Mutating a minibinder against thioredoxin domain-containing protein 17

Target, thioredoxin domain-containing protein 17 from Hexacorallia: MAAEQKPTQLQVEGLQNLETTIQENADEKRKFVMFIGAIDETGDSWCPDCRDAEPVVEKGLNSAPSDSVFILVVVGDRPTWKDPNNEFRTGKYKLTGIPTLVEIGTQKRLGPDECKKQDLVDMFFKD

Starting binder, 74 residues: QKKDKMTKKEVEETEKEFKKLIKELKKEKNTSLNKSWVLRKLSKLFKKKHKGYSKKFYKQAFEIAKKLVKILLQ

Predicted starting complex, target first:
């Protein structure tokens, strides 16, 4: 297999930074977002499901269009995420769990259990 | 019992390792170099290579990574 160009990979924190990042990328580009918990003081995610899903999603990016954008969105530390008023729960994304993988501009969404399944993640990026 | 404290030599070696990794990451064309992305990447690579240490040891390594990212990605 020839060396394929990987999608652009970005990381942001907070809803406003996510929206700005979406606006800064051309509308015609496919944009994928993974919502995850913050890393802790040792550099690990506090969220076990996020830790399990990250390698699956990283491998899955090999299936995404090379001109797409992947945005890792930090929704907060555990207390911040568990707050029912967290902006990612109450705002436009209406998250009920993390990790959650979405494609911007579509209704496509994978929840925490699905993000651990390589075939589902690969298909998500291909479609 | 897992090792808790980095020696002075280990601190110096870790700083060199992270500086090299940051330089390599700066050469990647399709990757944003924001501080958060780099910090997350450094942590994952460090833990993959350096196993069997305590949380306190990894916390020290993470603090080194945070310092270097702040300095080198301004």
């Amino acid at each position: 297999m020839a060396a394929e160009q990987k999608p652009t990979q970005l990381q942001v924190e907070g809803l406003q930074n996510l929206e700005t990042t979406i606006q800064e990328n051309a509308d015609e580009k496919r944009k994928f977002v993974m919502f995850i918990g913050a890393i802790d003081e040792t550099g690990d995610s506090w969220c076990p499901d996020c830790r399990d899903a990250e390698p699956v999603v990283e491998k899955g990016l090999n299936s995404a269009p090379s001109d797409s954008v992947f945005i890792l969105v930090v929704v907060g530390d555990r207390p911040t995420w568990k707050d029912p008023n967290n902006e990612f729960r109450t705002g436009k994304y209406k998250l009920t769990g993390i990790p959650t993988l979405v494609e911007i501009g579509t209704q496509k969404r994978l929840g925490p259990d699905e993000c651990k399944k390589q075939d589902l993640v690969d298909m998500f990026f291909k479609d | 019992q897992k090792k808790d404290k980095m020696t002075k030599k280990e601190v110096e070696e870790t700083e060199k390792e992270f500086k090299k990794l940051i330089k390599e990451l700066k050469k990647e064309k399709n990757t944003s170099l924001n501080k958060s992305w780099v910090l997350r990447k450094l942590s994952k690579l460090f833990k993959k290579k350096h196993k069997g240490y305590s949380k306190k040891f990894y916390k020290q390594a993470f603090e080194i990574a945070k310092k270097l990212v702040k300095i080198l990605l301004q």

The site on the target includes a strand around Gln9 to Gln11, nonpolar Ile36 and Leu72, an acidic loop running through Ile39 to Asp44, and a helix bearing Glu54 and Glu58. All structures and outcomes here are computed predictions, not laboratory measurements. Each round mutates the incumbent, the best binder so far, and is judged against it.

Round 1. Phe62, in binder helix 3, rests against target Ile39, Glu41, Thr42 and Gly43. How does binding shift, if at all, with Phe62Tyr? Result: Predicted binding hardly shifts, and the incumbent stays. Of those contacts, tyrosine keeps only target Glu41, while binder helix 2 gains contacts with target Gln9 and Gln11 that may compensate.

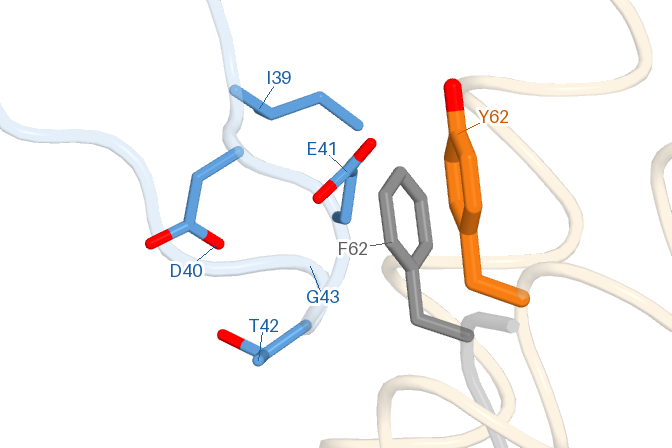
Phe62Tyr, with the old side chain in gray, the new one in orange and target residues Ile39 to Gly43 in blue. Only one of the repeated predictions is pictured each time, with dashes for its possible hydrogen bonds; a bond that most other predictions lack is treated as absent in the text.

Round 2. In binder helix 2, Trp37 touches target Gln11, while Arg40 lies against target Ile36 and Leu72 and forms a salt bridge with Glu54. Would Trp37Gln with Arg40Leu be a gain or a loss? Result: A large predicted loss. The variant cannot be placed reliably on the target. Leucine cannot form the salt bridge, a plausible cause, though this round does not separate the mutations.

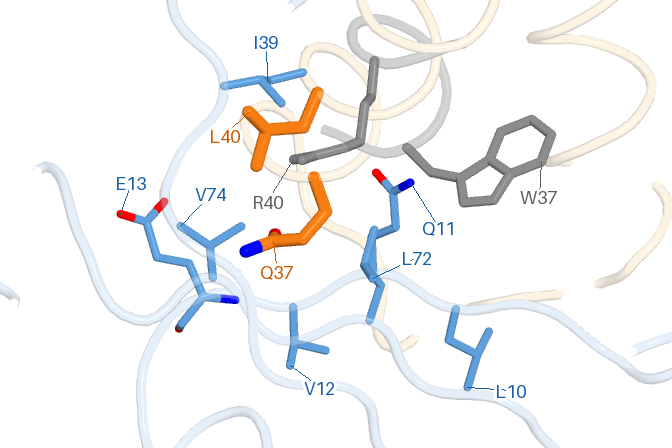
Trp37Gln and Arg40Leu, with target Leu10 to Glu13, Ile39, Leu72 and Val74.

Round 3. Leu39, in binder helix 2, only grazes target Ile39. What does Leu39Phe mean for binding? Result: Essentially unaltered binding is predicted, so leucine stays. The larger ring also just grazes target Ile39, suggesting that this position is poorly placed to add packing.

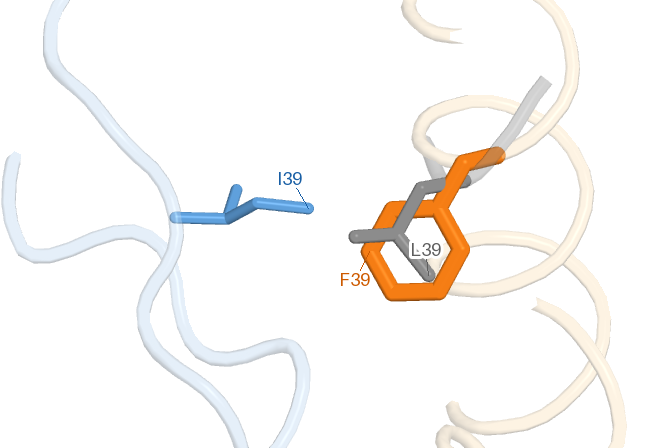
Binder mutation Leu39Phe beside target Ile39.

Round 4. Binder Trp37 leans on target Gln11. Does Trp37Tyr move binding either way? Result: Modelled binding stays about level, and the incumbent stands. Tyrosine leans on target Gln9 instead, and binder Tyr58 reaches target Thr42. One strand contact seems to substitute for another.

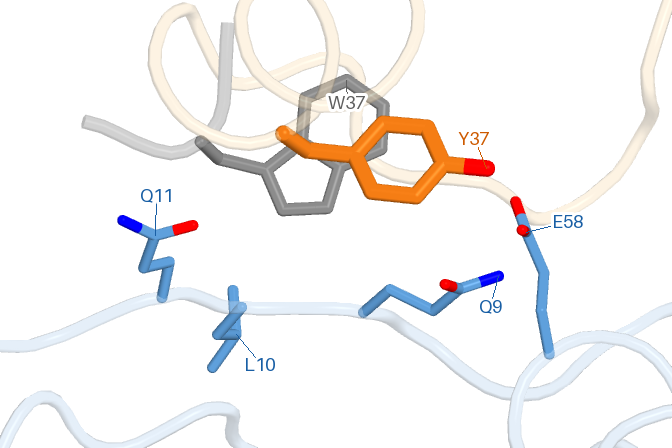
Trp37Tyr, with target Gln9, Leu10, Gln11 and Glu58.

Round 5. Binder Phe62 covers the target loop at Ile39 and Glu41 to Gly43. Would Phe62Asp be a gain or a loss? Result: A predicted loss. No dependable pose emerges. Aspartate removes the nonpolar surface and probably brings an unwelcome negative charge to an already acidic loop.

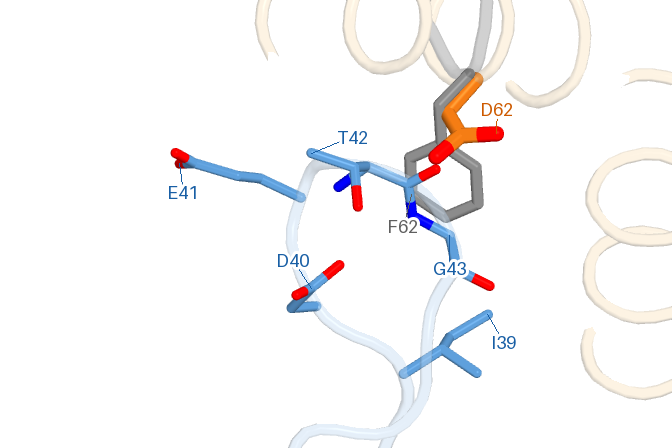
Phe62Asp laid onto the incumbent's pose, with target Ile39 to Gly43.

Round 6. Binder Arg40 contacts target Ile36, Leu72 and Glu54. What is the consequence of Arg40Val alone? Result: Greatly reduced binding is predicted. The binder has no trustworthy placement. Arginine's long stem can lie on nonpolar residues while its charged tip meets glutamate, and short, neutral valine presumably cannot fill that double role.

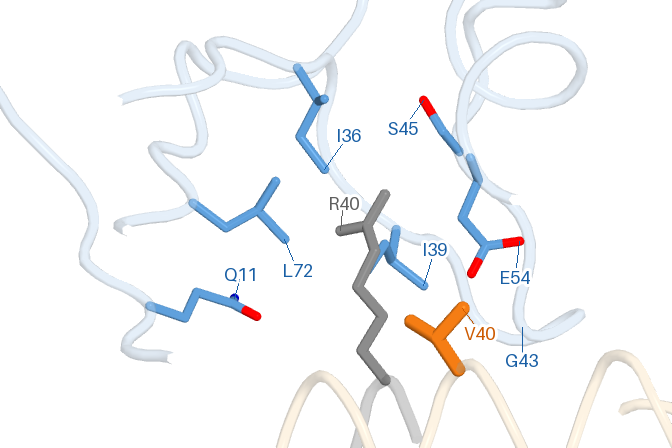
Arg40Val among target residues including Ile36, Ile39, Glu54 and Leu72.

Round 7. Asn30, in a binder loop, touches target Gln5 and Lys6 and hydrogen bonds to the target backbone at Lys6 and Gln9. How does binding shift with Asn30Val? Result: No real shift is computed, and asparagine stays. Valine merely brushes target Gln9, while binder Trp37 picks up contact there. Asparagine's contacts appear dispensable in this design.

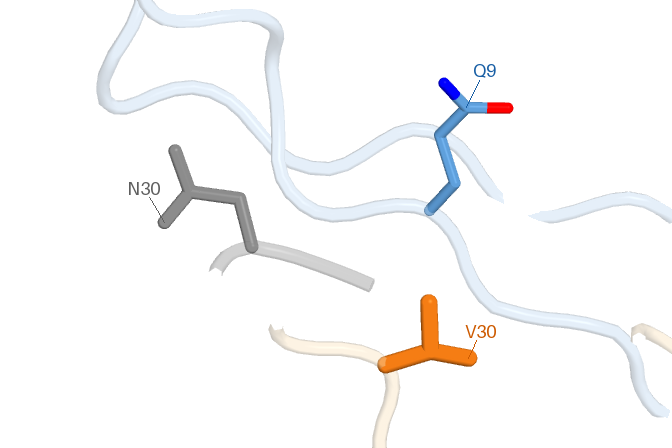
Asn30Val near target Gln9, with the old binder laid onto the new pose.

Round 8. Binder loop residue Asp4 has no lasting contact with the target, and binder Trp37 touches target Gln11. Is Asp4Leu with Trp37Phe a gain or a loss? Result: Neither, by prediction, so the pair is dropped. Leu4 is no more engaged than aspartate was, and Phe37 moves to target Gln9, apparently the same even trade that tyrosine makes.

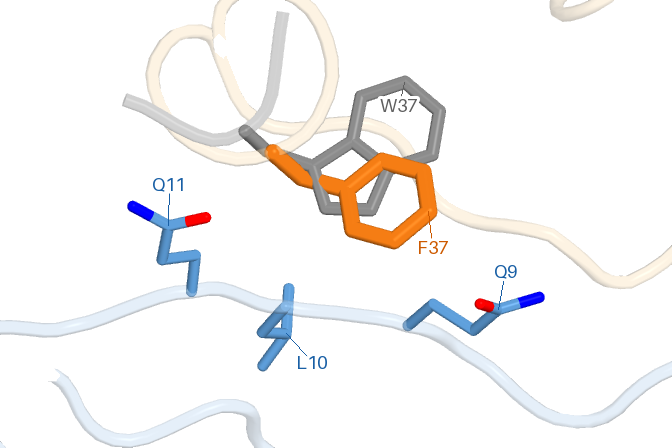
Trp37Phe, with target Gln9, Leu10 and Gln11.

Round 9. Lys47, in binder helix 2, hydrogen bonds to target Thr42 and forms a salt bridge with Asp44, while binder Trp37 meets target Gln11. What follows from Trp37Asn with Lys47Ser? Result: Much the same predicted binding, and the incumbent remains. The pose shifts, with Asn37 against target Gln9 and Ser47 still bonded to the backbone of target Thr42. The lost salt bridge seems nonessential here.

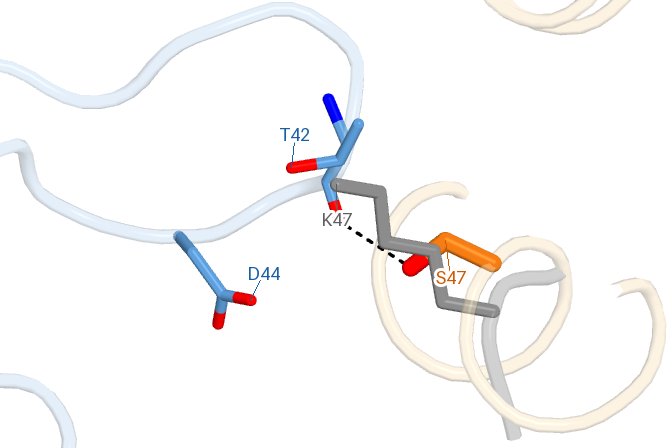
Lys47Ser, with target Thr42 and Asp44.

Round 10. Binder loop residue Thr31 skims target Gln9, and binder Trp37 sits on target Gln11. How does binding shift with Thr31Leu and Trp37Phe? Result: Predicted binding shifts sharply upward, and both mutations enter the incumbent. Leu31 settles against target Gln9, Phe37 spans target Gln9, Leu10 and Gln11, and binder Asn30 and Ser36 gain hydrogen bonds. Since Phe37 brings no gain in round 8, leucine may supply the benefit or help the ring seat along the strand, but it is not tested alone.

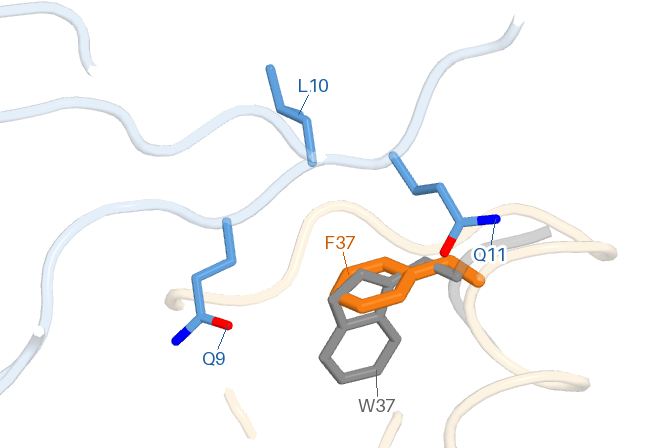
Trp37Phe beside target Gln9 to Gln11.

Round 11. Binder loop residue Asn34 bonds to the backbone of target Gln11, and binder Arg40 now contacts target Ile36, Gly37, Ile39 and Glu54. Would Asn34Gly with Arg40Val be a gain or a loss? Result: A large computed loss. No reliable pose is found. Arg40Val could account for this, given round 6, so the effect of glycine remains unknown.

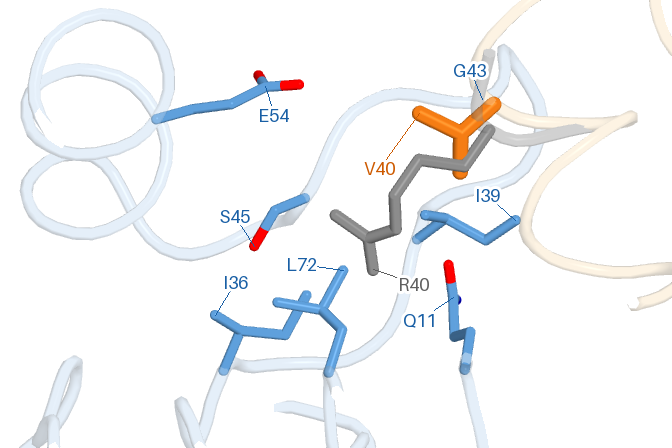
Arg40Val, with target residues including Gln11, Ile36, Ile39 and Glu54.

Round 12. Binder Phe37 lies along target Gln9 to Gln11, and Tyr58, in binder helix 3, scarcely reaches target Thr42. What do Phe37Thr and Tyr58His do to binding? Result: Much weaker binding is predicted. Thr37 only brushes target Gln11, and His58 remains marginal. Binder Asn34 and Ser36 lose their hydrogen bonds to target Gln11, and binder Lys44 loses its bridge to target Glu58. Removing the well-seated ring at 37 is the likelier cause, though it is not isolated.

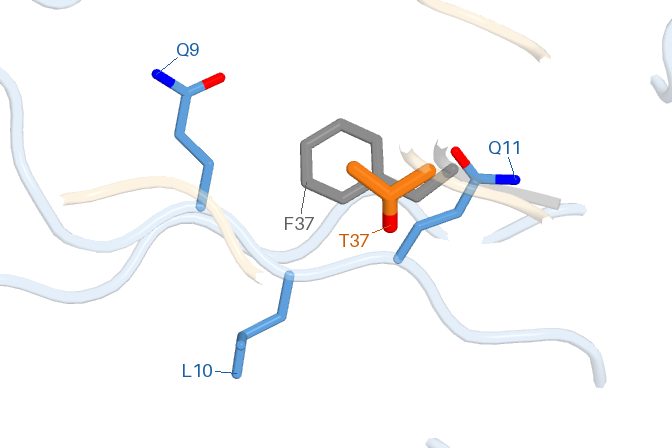
Phe37Thr, with target Gln9, Leu10 and Gln11.

Round 13. Binder Phe62 still covers target Ile39 and Glu41 to Gly43. Does binding shift with Phe62Leu? Result: Little shift is expected, and phenylalanine stays. Leucine retains target Glu41 and Gly43. Taken with tyrosine and aspartate, this suggests that uncharged bulk matters more here than an aromatic ring.

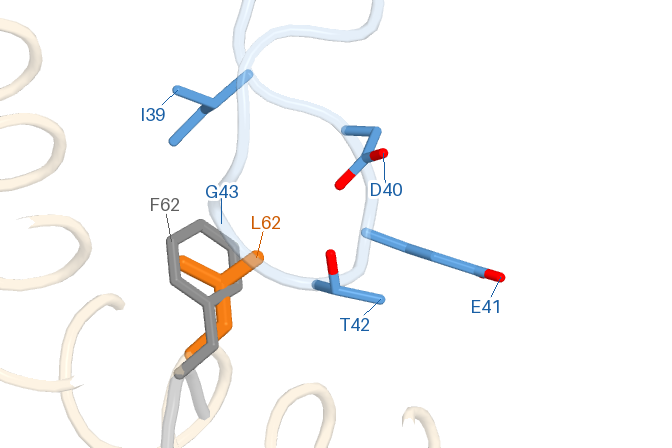
Phe62Leu, with target Ile39 to Gly43.

Round 14. Binder Asn30 touches target Lys6 and bonds to the target backbone at Pro7 and Gln9. Lys44, in binder helix 2, pairs with target Glu54 and Glu58. Is Asn30Glu with Lys44Leu a gain or a loss? Result: A heavy predicted loss. Glu30 holds no steady contact, Leu44 forms no salt bridge, and binder Leu31 and Ser32 lose their hold on the target strand. The loosened loop, the more negative charge facing an acidic site, or both could be responsible.

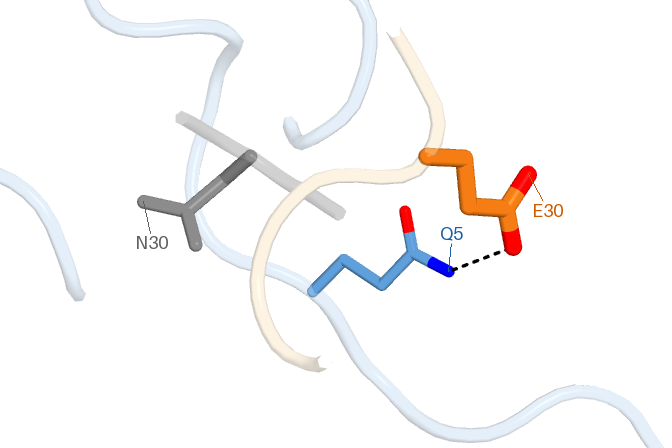
Asn30Glu near target Gln5, with the old binder laid onto the new pose.

Round 15. Binder loop residue Ser32 pairs backbone to backbone with target Gln9 and touches Leu10. What is the consequence of Ser32Lys? Result: Enhanced binding is predicted, and Lys32 joins the incumbent. It keeps those contacts and adds target Thr8, while binder Ser43 regains a hydrogen bond to target Gly43. Lys32 forms no salt bridge, so its reach may matter more than its charge.

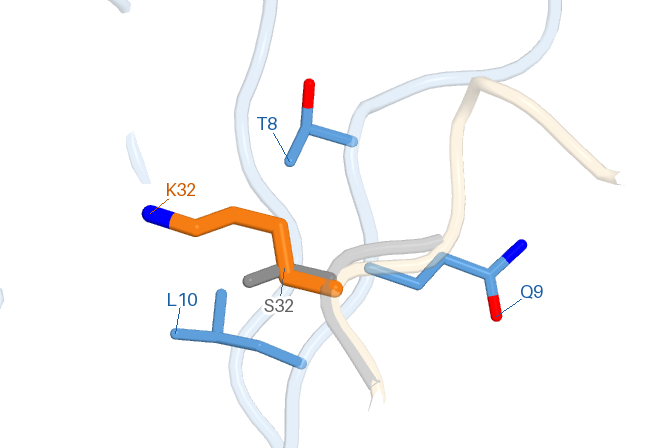
Ser32Lys, with target Thr8, Gln9 and Leu10.

Round 16. Binder Phe37 now touches target Leu72 as well as Gln9 to Gln11. How does binding shift with Phe37Trp? Result: Modelled binding shifts steeply downward, and the incumbent stays. Tryptophan still meets the strand but loses target Leu72, and binder Asn30 and Lys32 lose their backbone pairing with target Gln9. The rings look interchangeable in round 8, so the larger one may disturb the loop only in its present form.

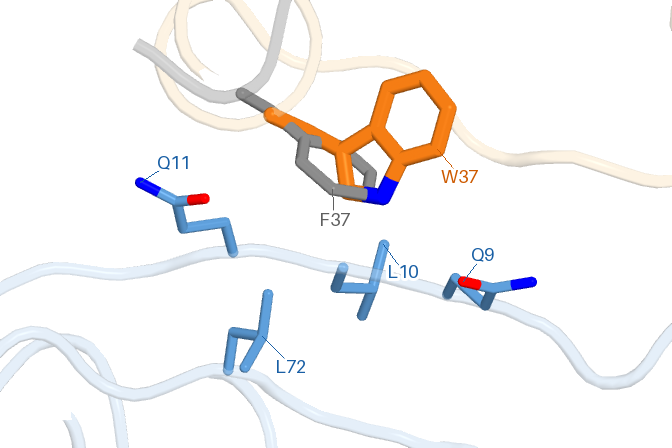
Phe37Trp, with target Gln9, Leu10, Gln11 and Leu72.

The best design overall carries Thr31Leu, Ser32Lys and Trp37Phe. It is predicted to bind far better than the start, with a confidently modelled interface.

Final binder: QKKDKMTKKEVEETEKEFKKLIKELKKEKNLKLNKSFVLRKLSKLFKKKHKGYSKKFYKQAFEIAKKLVKILLQ

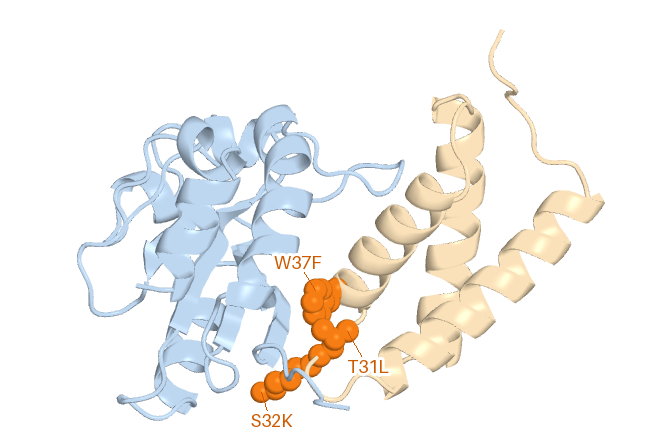
The final complex, with the target pale blue, the binder pale orange and the Thr31Leu, Ser32Lys and Trp37Phe side chains as orange spheres.

The predictions favor a close fit along the target strand from Thr8 to Gln11: backbone pairing from binder positions 30 and 32, a long side chain such as lysine at 32, and leucine at 31 together with phenylalanine at 37. They also favor arginine at binder position 40, linking target Ile36 and Ile39 with Glu54, and a bulky, uncharged residue at 62 over the target's acidic loop. A positive charge at binder position 44 is probably worth keeping, although that evidence comes from a paired mutation.

The clearest things to avoid in the binder are valine at 40, aspartate at 62 and, once Leu31 and Lys32 are present, tryptophan at 37. Leucine at 40, threonine at 37, and Glu30 with Leu44 are also suspect, since each appears in a double mutant predicted to bind far less well.